# Reviewing a minibinder against a Sphingobacteriaceae S4 domain protein

The surface covered by this binder ran along a helix of the target and onto neighboring loops and a strand, mixing aromatic and aliphatic side chains with acidic ones. The target was an RNA-binding S4 domain-containing protein from Sphingobacteriaceae, possibly a single domain of it.

Target sequence: MQTFTLKGEFIQMIQLLKVMNWVEHGAMAQWVVEEGLVKYNGEVDLRKRLKVKVGDIVEFDGNKVKII

Starting binder sequence: MTDEEIIRMLLQIFRKQLGLSPRAVEVEREIIERALAIPQSELDAFLDAERDRALSGDFSPRDLDGFRKAHRVKVKILQKYRAMKAAEAAAAQ

Co-folded model of the target and the binder:
Amino acid sequence: MQTFTLKGEFIQMIQLLKVMNWVEHGAMAQWVVEEGLVKYNGEVDLRKRLKVKVGDIVEFDGNKVKII
Amino acid sequence: MTDEEIIRMLLQIFRKQLGLSPRAVEVEREIIERALAIPQSELDAFLDAERDRALSGDFSPRDLDGFRKAHRVKVKILQKYRAMKAAEAAAAQ
């Protein structure tokens, strides 16, 4: 499982997808969230600007990251 | 974003997240490539027809379910992609 070291209080979901290189474009990041393809702590979440924090787990496209 | 990028991302989702077999992924590749070559006004009807054709094929129940899921995803994402490309073209004029 990949890890992402958070430098602030949070990172927005769509920014996390881009930073992890799980999507090639910001538009794609928005679309995959909108279409219910992203899980936040085990549950599908449609919030594009969800604040992802230390301890959270995000999953998309067979990839999984823990925020540390 | 390019046509190559959208094809790559969709097929990866279909393979990894929706679990389509290699044979089913190739069916979806052909559908997406053809979808990108037709007018946007014809896209929904084309995708509906291609879903029905895939569902009539000799595929496992898992792949048939995968085709249904892939259809819902690709209809929405390709419409968004085509709208974005049209807006970009209009802004460039």

The 93-residue minibinder met the target through its N-terminus and helices 1 and 4. Each mutant was compared with the best design so far, called the parent sequence. All structures and outcomes here were computed, not measured, and real binding may differ.

## I6L and L18F

The predicted binding verdict on I6L with L18F was an improvement. Both sat in binder helix 1. Ile6 had rested against target Trp31, whereas Leu6 only grazed Trp31 and Met28. Leu18 had lacked a stable partner, but the larger Phe18 reached target Leu37. That added hydrophobic contact may explain the gain, although neither mutation was tested alone. Both were carried forward.

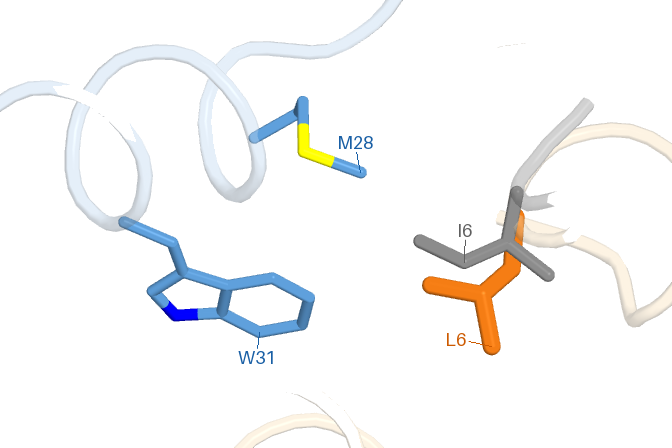
I6L beside target Met28 and Trp31, with the old side chain in gray, the new one in orange and target residues in blue. These views use one predicted model apiece and draw its polar contacts as dashes; the discussion ignores those that don't recur across predictions.

## K16R and V73L

K16R with V73L was expected to leave binding about unchanged. In binder helix 1, Arg16 kept the lysine's packing against target Asp61 and added a salt bridge. In helix 4, Leu73 retained the valine's contact with target Leu37 and also reached Glu35. Losses elsewhere may have offset these gains: binder Gln17 gave up its hydrogen bond to the Asp61 backbone, and binder Ile77 left Glu35. The parent sequence was kept.

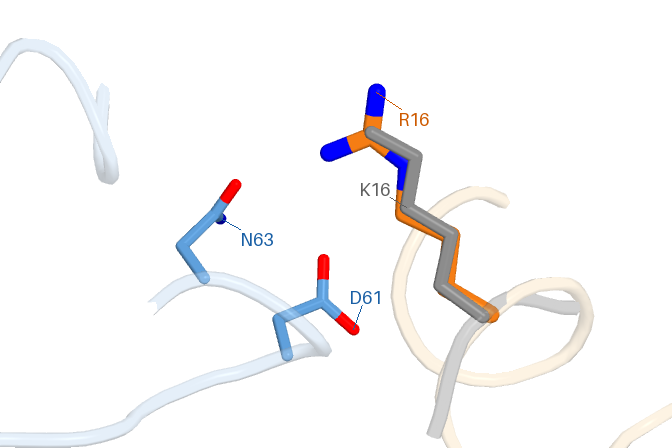
K16R with target Asp61 and Asn63.

## K76R

The K76R mutant was classified as affinity-neutral in the prediction. Lys76, in binder helix 4, had lain against target Glu35, and arginine added a salt bridge to that contact. Surface charge pairs compete with water, which may be why this one brought no clear benefit. It was not adopted.

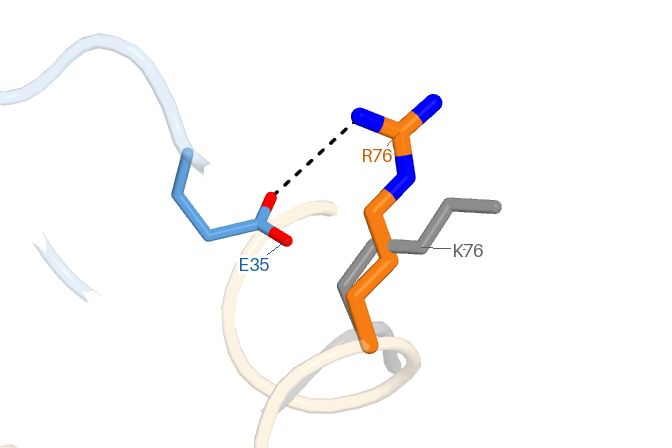
K76R next to target Glu35.

## Q12V and K16Y

Q12V with K16Y was computed to be highly unfavorable for binding. Both helix 1 residues of the binder had packed against target Asp61, and Gln12 had also hydrogen-bonded to it. The short, nonpolar Val12 only brushed Asp61, while Tyr16 found no lasting partner. Loosening both holds on this acidic loop probably caused the drop, but their shares could not be separated. The pair was discarded.

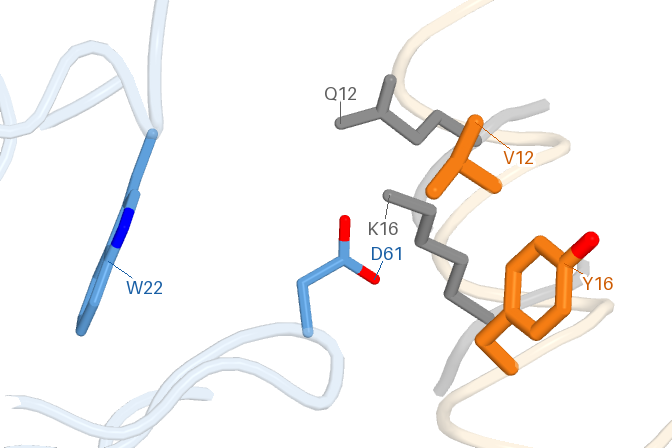
Q12V and K16Y with target Trp22 and Asp61.

## K16D

As a variant of the parent sequence, K16D was modelled as an about equally effective binder. Binder Asp16 still lay against target Asp61 despite their like charges, and binder Ile77 lost its contact with target Glu35. Tolerance of this reversal suggested that charge mattered little at position 16. Lysine stayed.

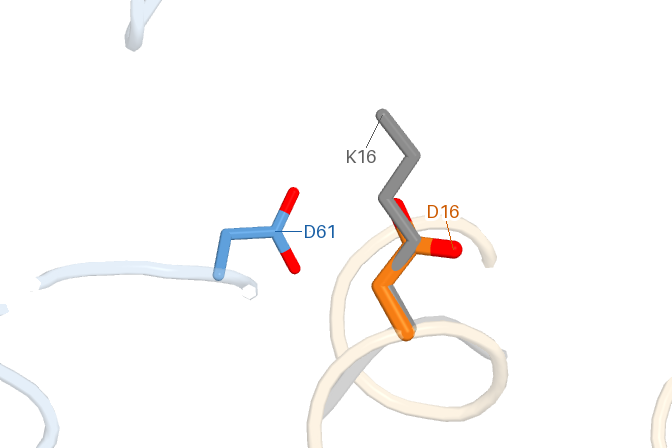
K16D beside target Asp61.

## R8K and Q17F

With R8K and Q17F in binder helix 1, predicted binding worsened greatly. Arg8 had formed a salt bridge with target Glu24, while Gln17 had packed against target Leu37 and Asp61 and hydrogen-bonded to their backbones. The mutant could not be placed reliably, so its contacts were unknown. Lysine preserves charge, whereas phenylalanine cannot replace an amide's hydrogen bonds, making Q17F the likelier but unproven cause. Neither was kept.

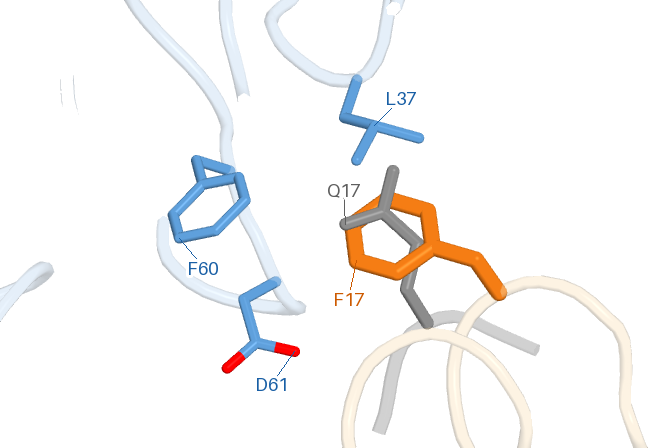
Q17F among target Leu37, Phe60 and Asp61.

## K16R

The computed expectation for K16R alone was essentially unchanged binding. Binder Arg16 again added a salt bridge to its packing against target Asp61, this time without losses elsewhere. This reinforced the inference that charge counted for little here, and the parent sequence stood.

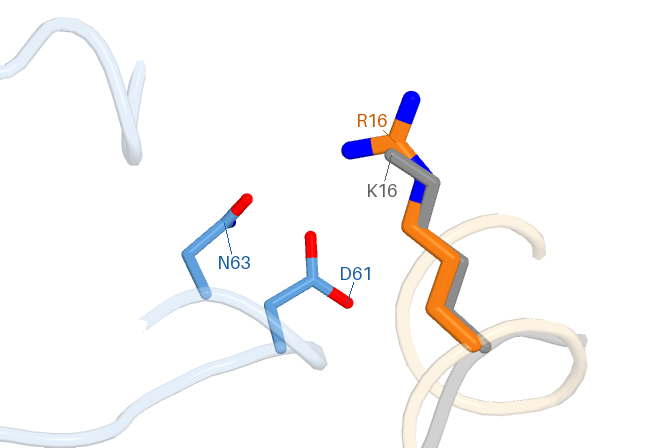
K16R near target Asp61 and Asn63.

## K76R and M84A

The mutant carrying K76R and M84A was predicted to be affinity-reducing. Binder Arg76 again paired with target Glu35. Farther along helix 4, Met84 had leaned on target Trp31, which alanine scarcely reached. Binder Gln17 also lost its bond to the target's Asp61 backbone. Since K76R alone had been neutral, reduced cover over Trp31 was the likely cost. Both mutations were dropped.

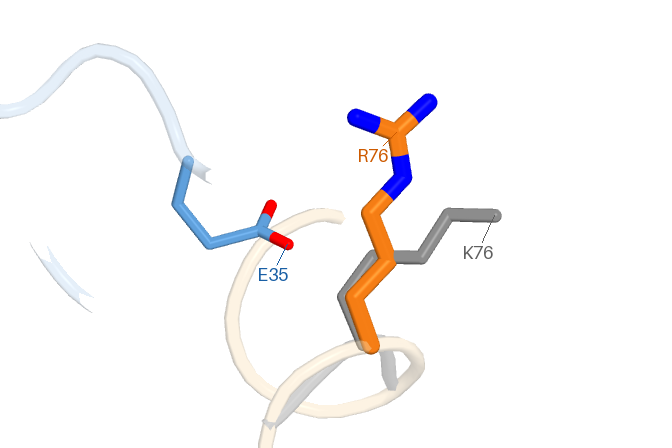
K76R with target Glu35.

## Y81S

Y81S was strongly unfavorable for modelled binding. Tyr81, in binder helix 4, had packed against target Trp31, and with serine no dependable binding arrangement emerged. The large ring probably supported the interface, the binder's own fold, or both. Tyrosine was retained.

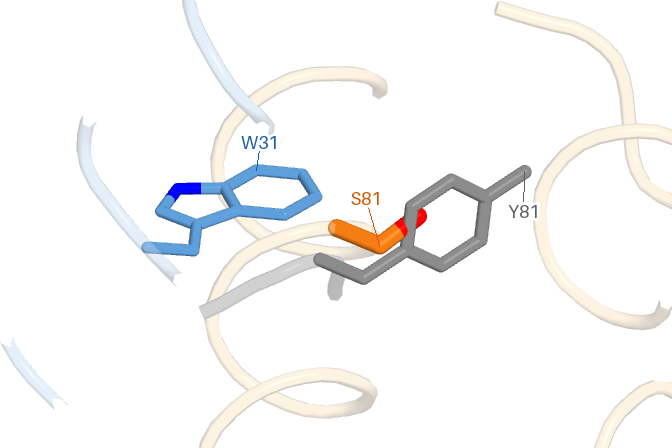
Y81S beside target Trp31.

## M1Y and K76R

Relative to the parent sequence, M1Y with K76R was predicted to be a far weaker binder. The binder's N-terminal Met1 had nestled against target His25, Met28 and Trp31, with a backbone hydrogen bond to His25, while Lys76 had touched target Glu35. The mutant's placement was too uncertain to assign contacts. Because K76R had been tolerated, the rigid tyrosine probably fitted poorly where flexible methionine had lain. The pair was set aside.

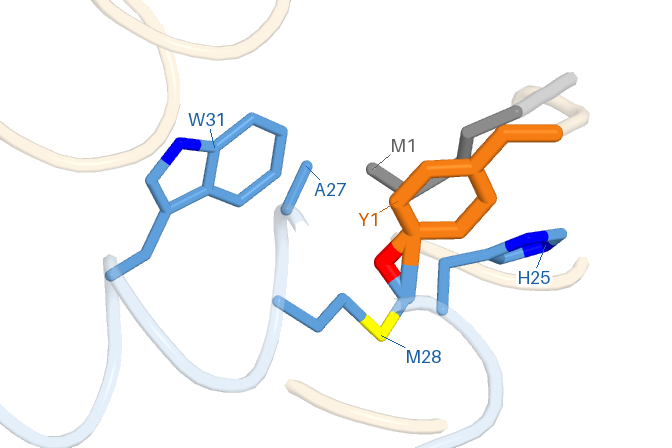
M1Y with target His25, Ala27, Met28 and Trp31.

## R8F and I13V

With R8F and I13V in binder helix 1, predicted binding held steady. Phe8 lost the arginine's salt bridge to target Glu24 and found no stable replacement. Val13 kept the isoleucine's contacts with target Leu37 and Phe60 and gained a backbone hydrogen bond to Asp61. Binder Met9 traded target Val23 for Val32, and binder Gln12 lost its hydrogen bond to Asp61. Either gains balanced losses or the lost contacts contributed little. Neither mutation was adopted.

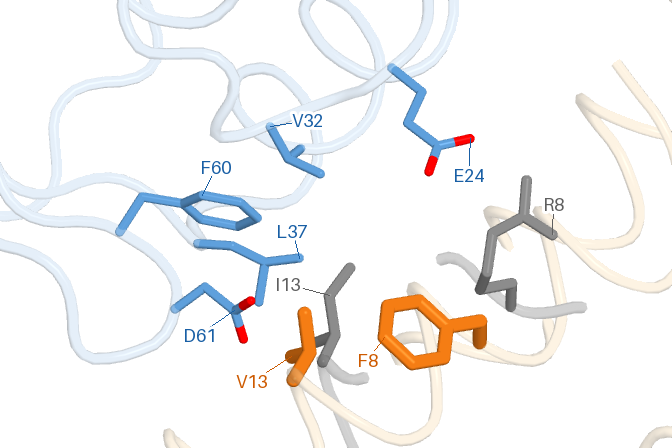
I13V and R8F with target Glu24, Val32, Leu37, Phe60 and Asp61.

## M1T and K76R

M1T with K76R was expected to weaken binding severely. Binder Thr1 still touched target His25 and Met28, but lacked methionine's contact with Trp31 and its backbone hydrogen bond to His25. Arg76 added its usual salt bridge to target Glu35. Elsewhere, binder Glu5 gained contact with target Glu24, Met9 left target Val23, and Gln17 lost its bond to the target's Asp61 backbone. The shortened first residue was the probable cause, and the mutant was rejected.

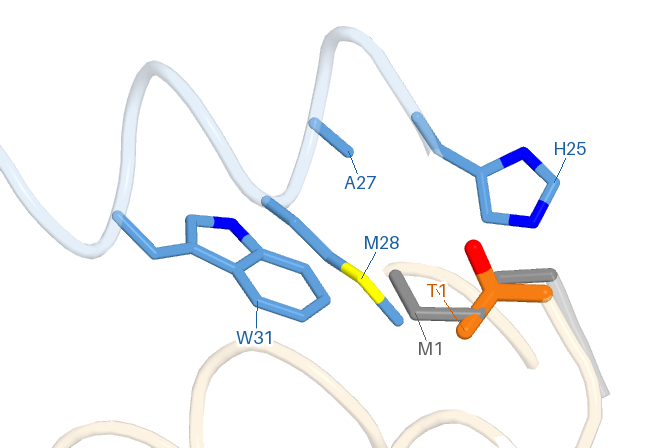
M1T near target His25, Ala27, Met28 and Trp31.

## M1V and K80R

The computed classification for M1V with K80R was affinity-reducing. Like threonine, binder Val1 kept its packing with target His25 and Met28 but lost Trp31 and the hydrogen bond, and binder Met9 again left target Val23. In helix 4, Arg80 preserved the lysine's contact with Trp31 and salt bridges to target Glu34 and Glu35, adding packing against Glu34. The losses pointed toward position 1, although K80R was never tested alone. Neither was carried forward.

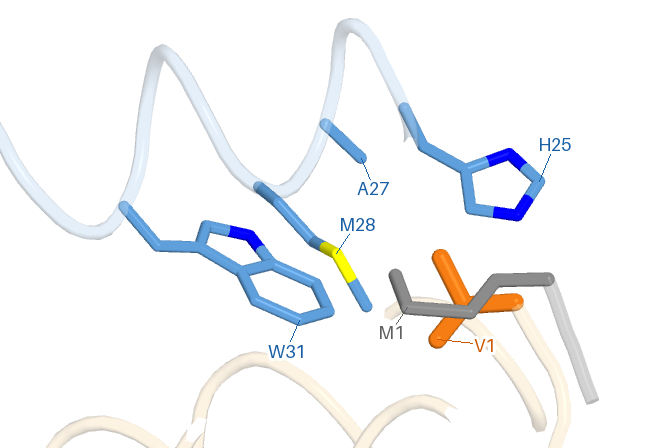
M1V beside target His25, Ala27, Met28 and Trp31.

## M9F

M9F was predicted to be favorable for binding. Met9, in binder helix 1, had contacted target Val23, Glu24 and Met28. Phe9 kept Met28 and exchanged the loop residues for Val32 on the target helix. A broad, rigid ring plausibly fitted this nonpolar surface more snugly. The mutant became the parent sequence.

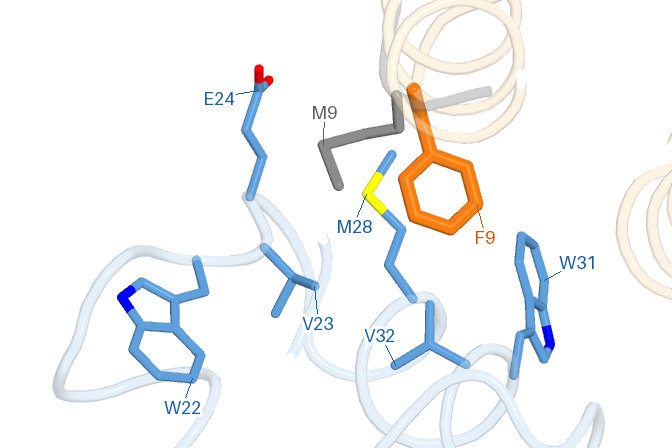
M9F among target Trp22, Val23, Glu24, Met28, Trp31 and Val32.

## K16R

As a variant of the new parent sequence, K16R was predicted to bind about equally well. Binder Arg16 once more supplemented its packing against target Asp61 with a salt bridge, without evident benefit. Lysine remained.

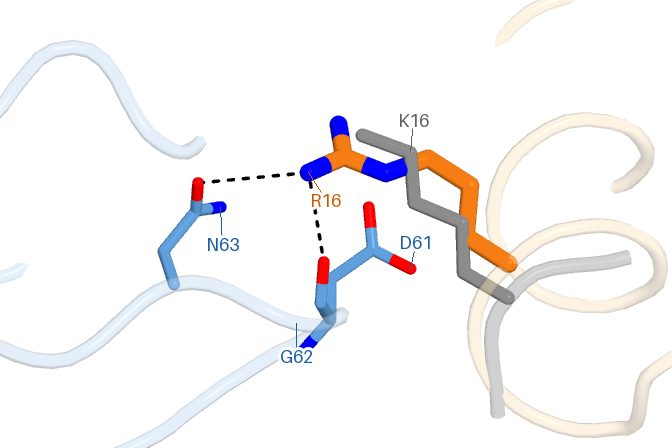
K16R with target Asp61, Gly62 and Asn63.

## K76R

The modelled verdict on K76R was steady binding. Binder Arg76 gained the salt bridge to target Glu35, while binder Gln17 lost its bond to the target's Asp61 backbone. The earlier neutral result, which lacked that loss, suggested that both effects were small. The mutation was not kept.

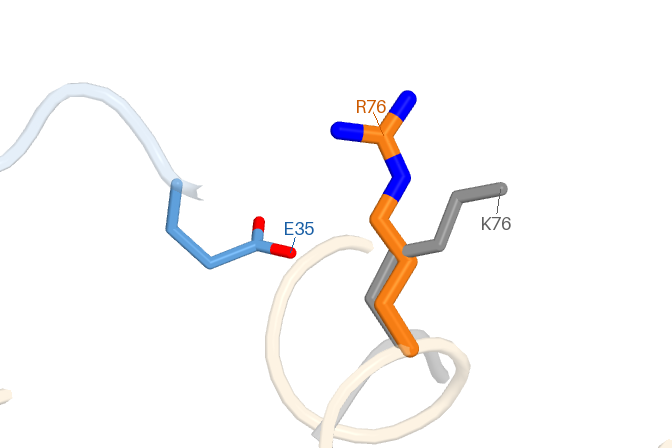
K76R near target Glu35.

## D65E

D65E was expected to make little difference to binding. Neither aspartate nor the longer glutamate at this position in binder helix 4 engaged the target consistently, and the charge was conserved. The parent sequence stood.

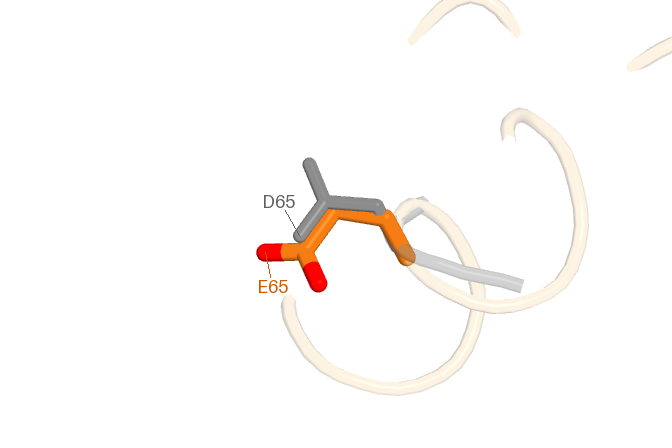
D65E, with no target residue close enough to draw.

## A54V and G57A

A54V with G57A was computed to be neutral for binding. Binder position 54 lay in helix 3 and position 57 in a loop. Neither had a stable target contact before or after, which probably explained the result. Neither mutation was retained.

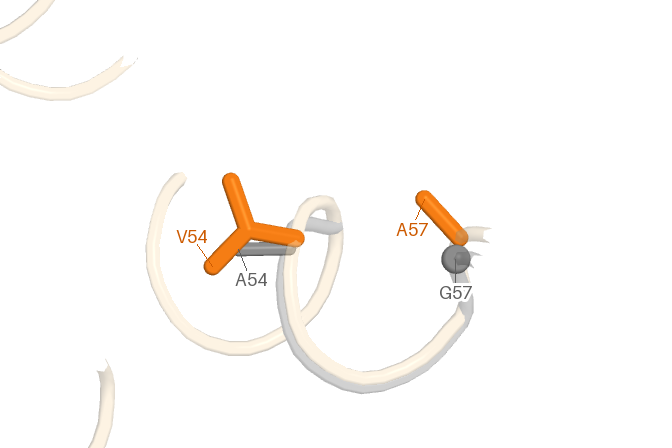
A54V and G57A, with no target residue near enough to be shown.

## The design carrying I6L, M9F and L18F

The best design overall combined I6L, M9F and L18F. It was predicted to bind far better than the starting design, with a confidently modelled interface.

Final binder sequence: MTDEELIRFLLQIFRKQFGLSPRAVEVEREIIERALAIPQSELDAFLDAERDRALSGDFSPRDLDGFRKAHRVKVKILQKYRAMKAAEAAAAQ

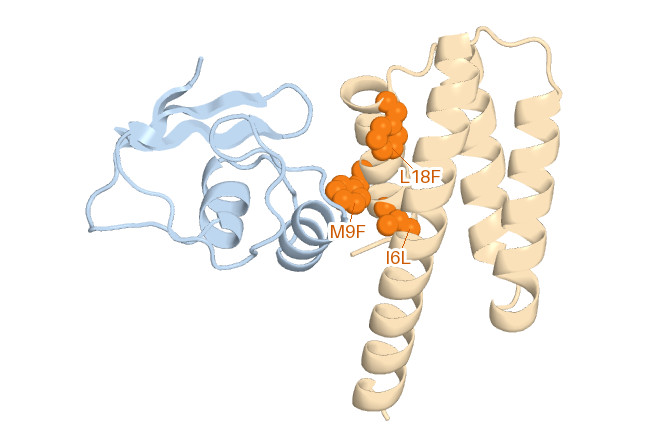
The whole final complex, with the target in pale blue, the binder in pale orange and the side chains changed by I6L, M9F and L18F as orange spheres.

## What this target wants from a binder

The predictions favored large hydrophobic side chains against the target helix. Binder Met1, Tyr81 and Met84 surrounded target Trp31, along with binder Ile77 and Lys80, while phenylalanine at position 9 covered target Met28 and Val32. Target Leu37 and Phe60 accepted isoleucine or valine at binder position 13. Binder Phe18 beside target Leu37 was favored in combination with binder Leu6.

Near target Asp61, the predictions supported keeping binder Gln12 and Gln17, although that evidence came from double mutants. Position 16 accepted lysine, arginine or aspartate. Extra salt bridges from positions 16 and 76 offered no clear predicted gain, nor did small changes away from the interface.

The changes to avoid, on these predictions, were short branched or aromatic residues in place of binder Met1, small residues at positions 81 and 84, and hydrophobic replacements for the polar side chains facing target Asp61.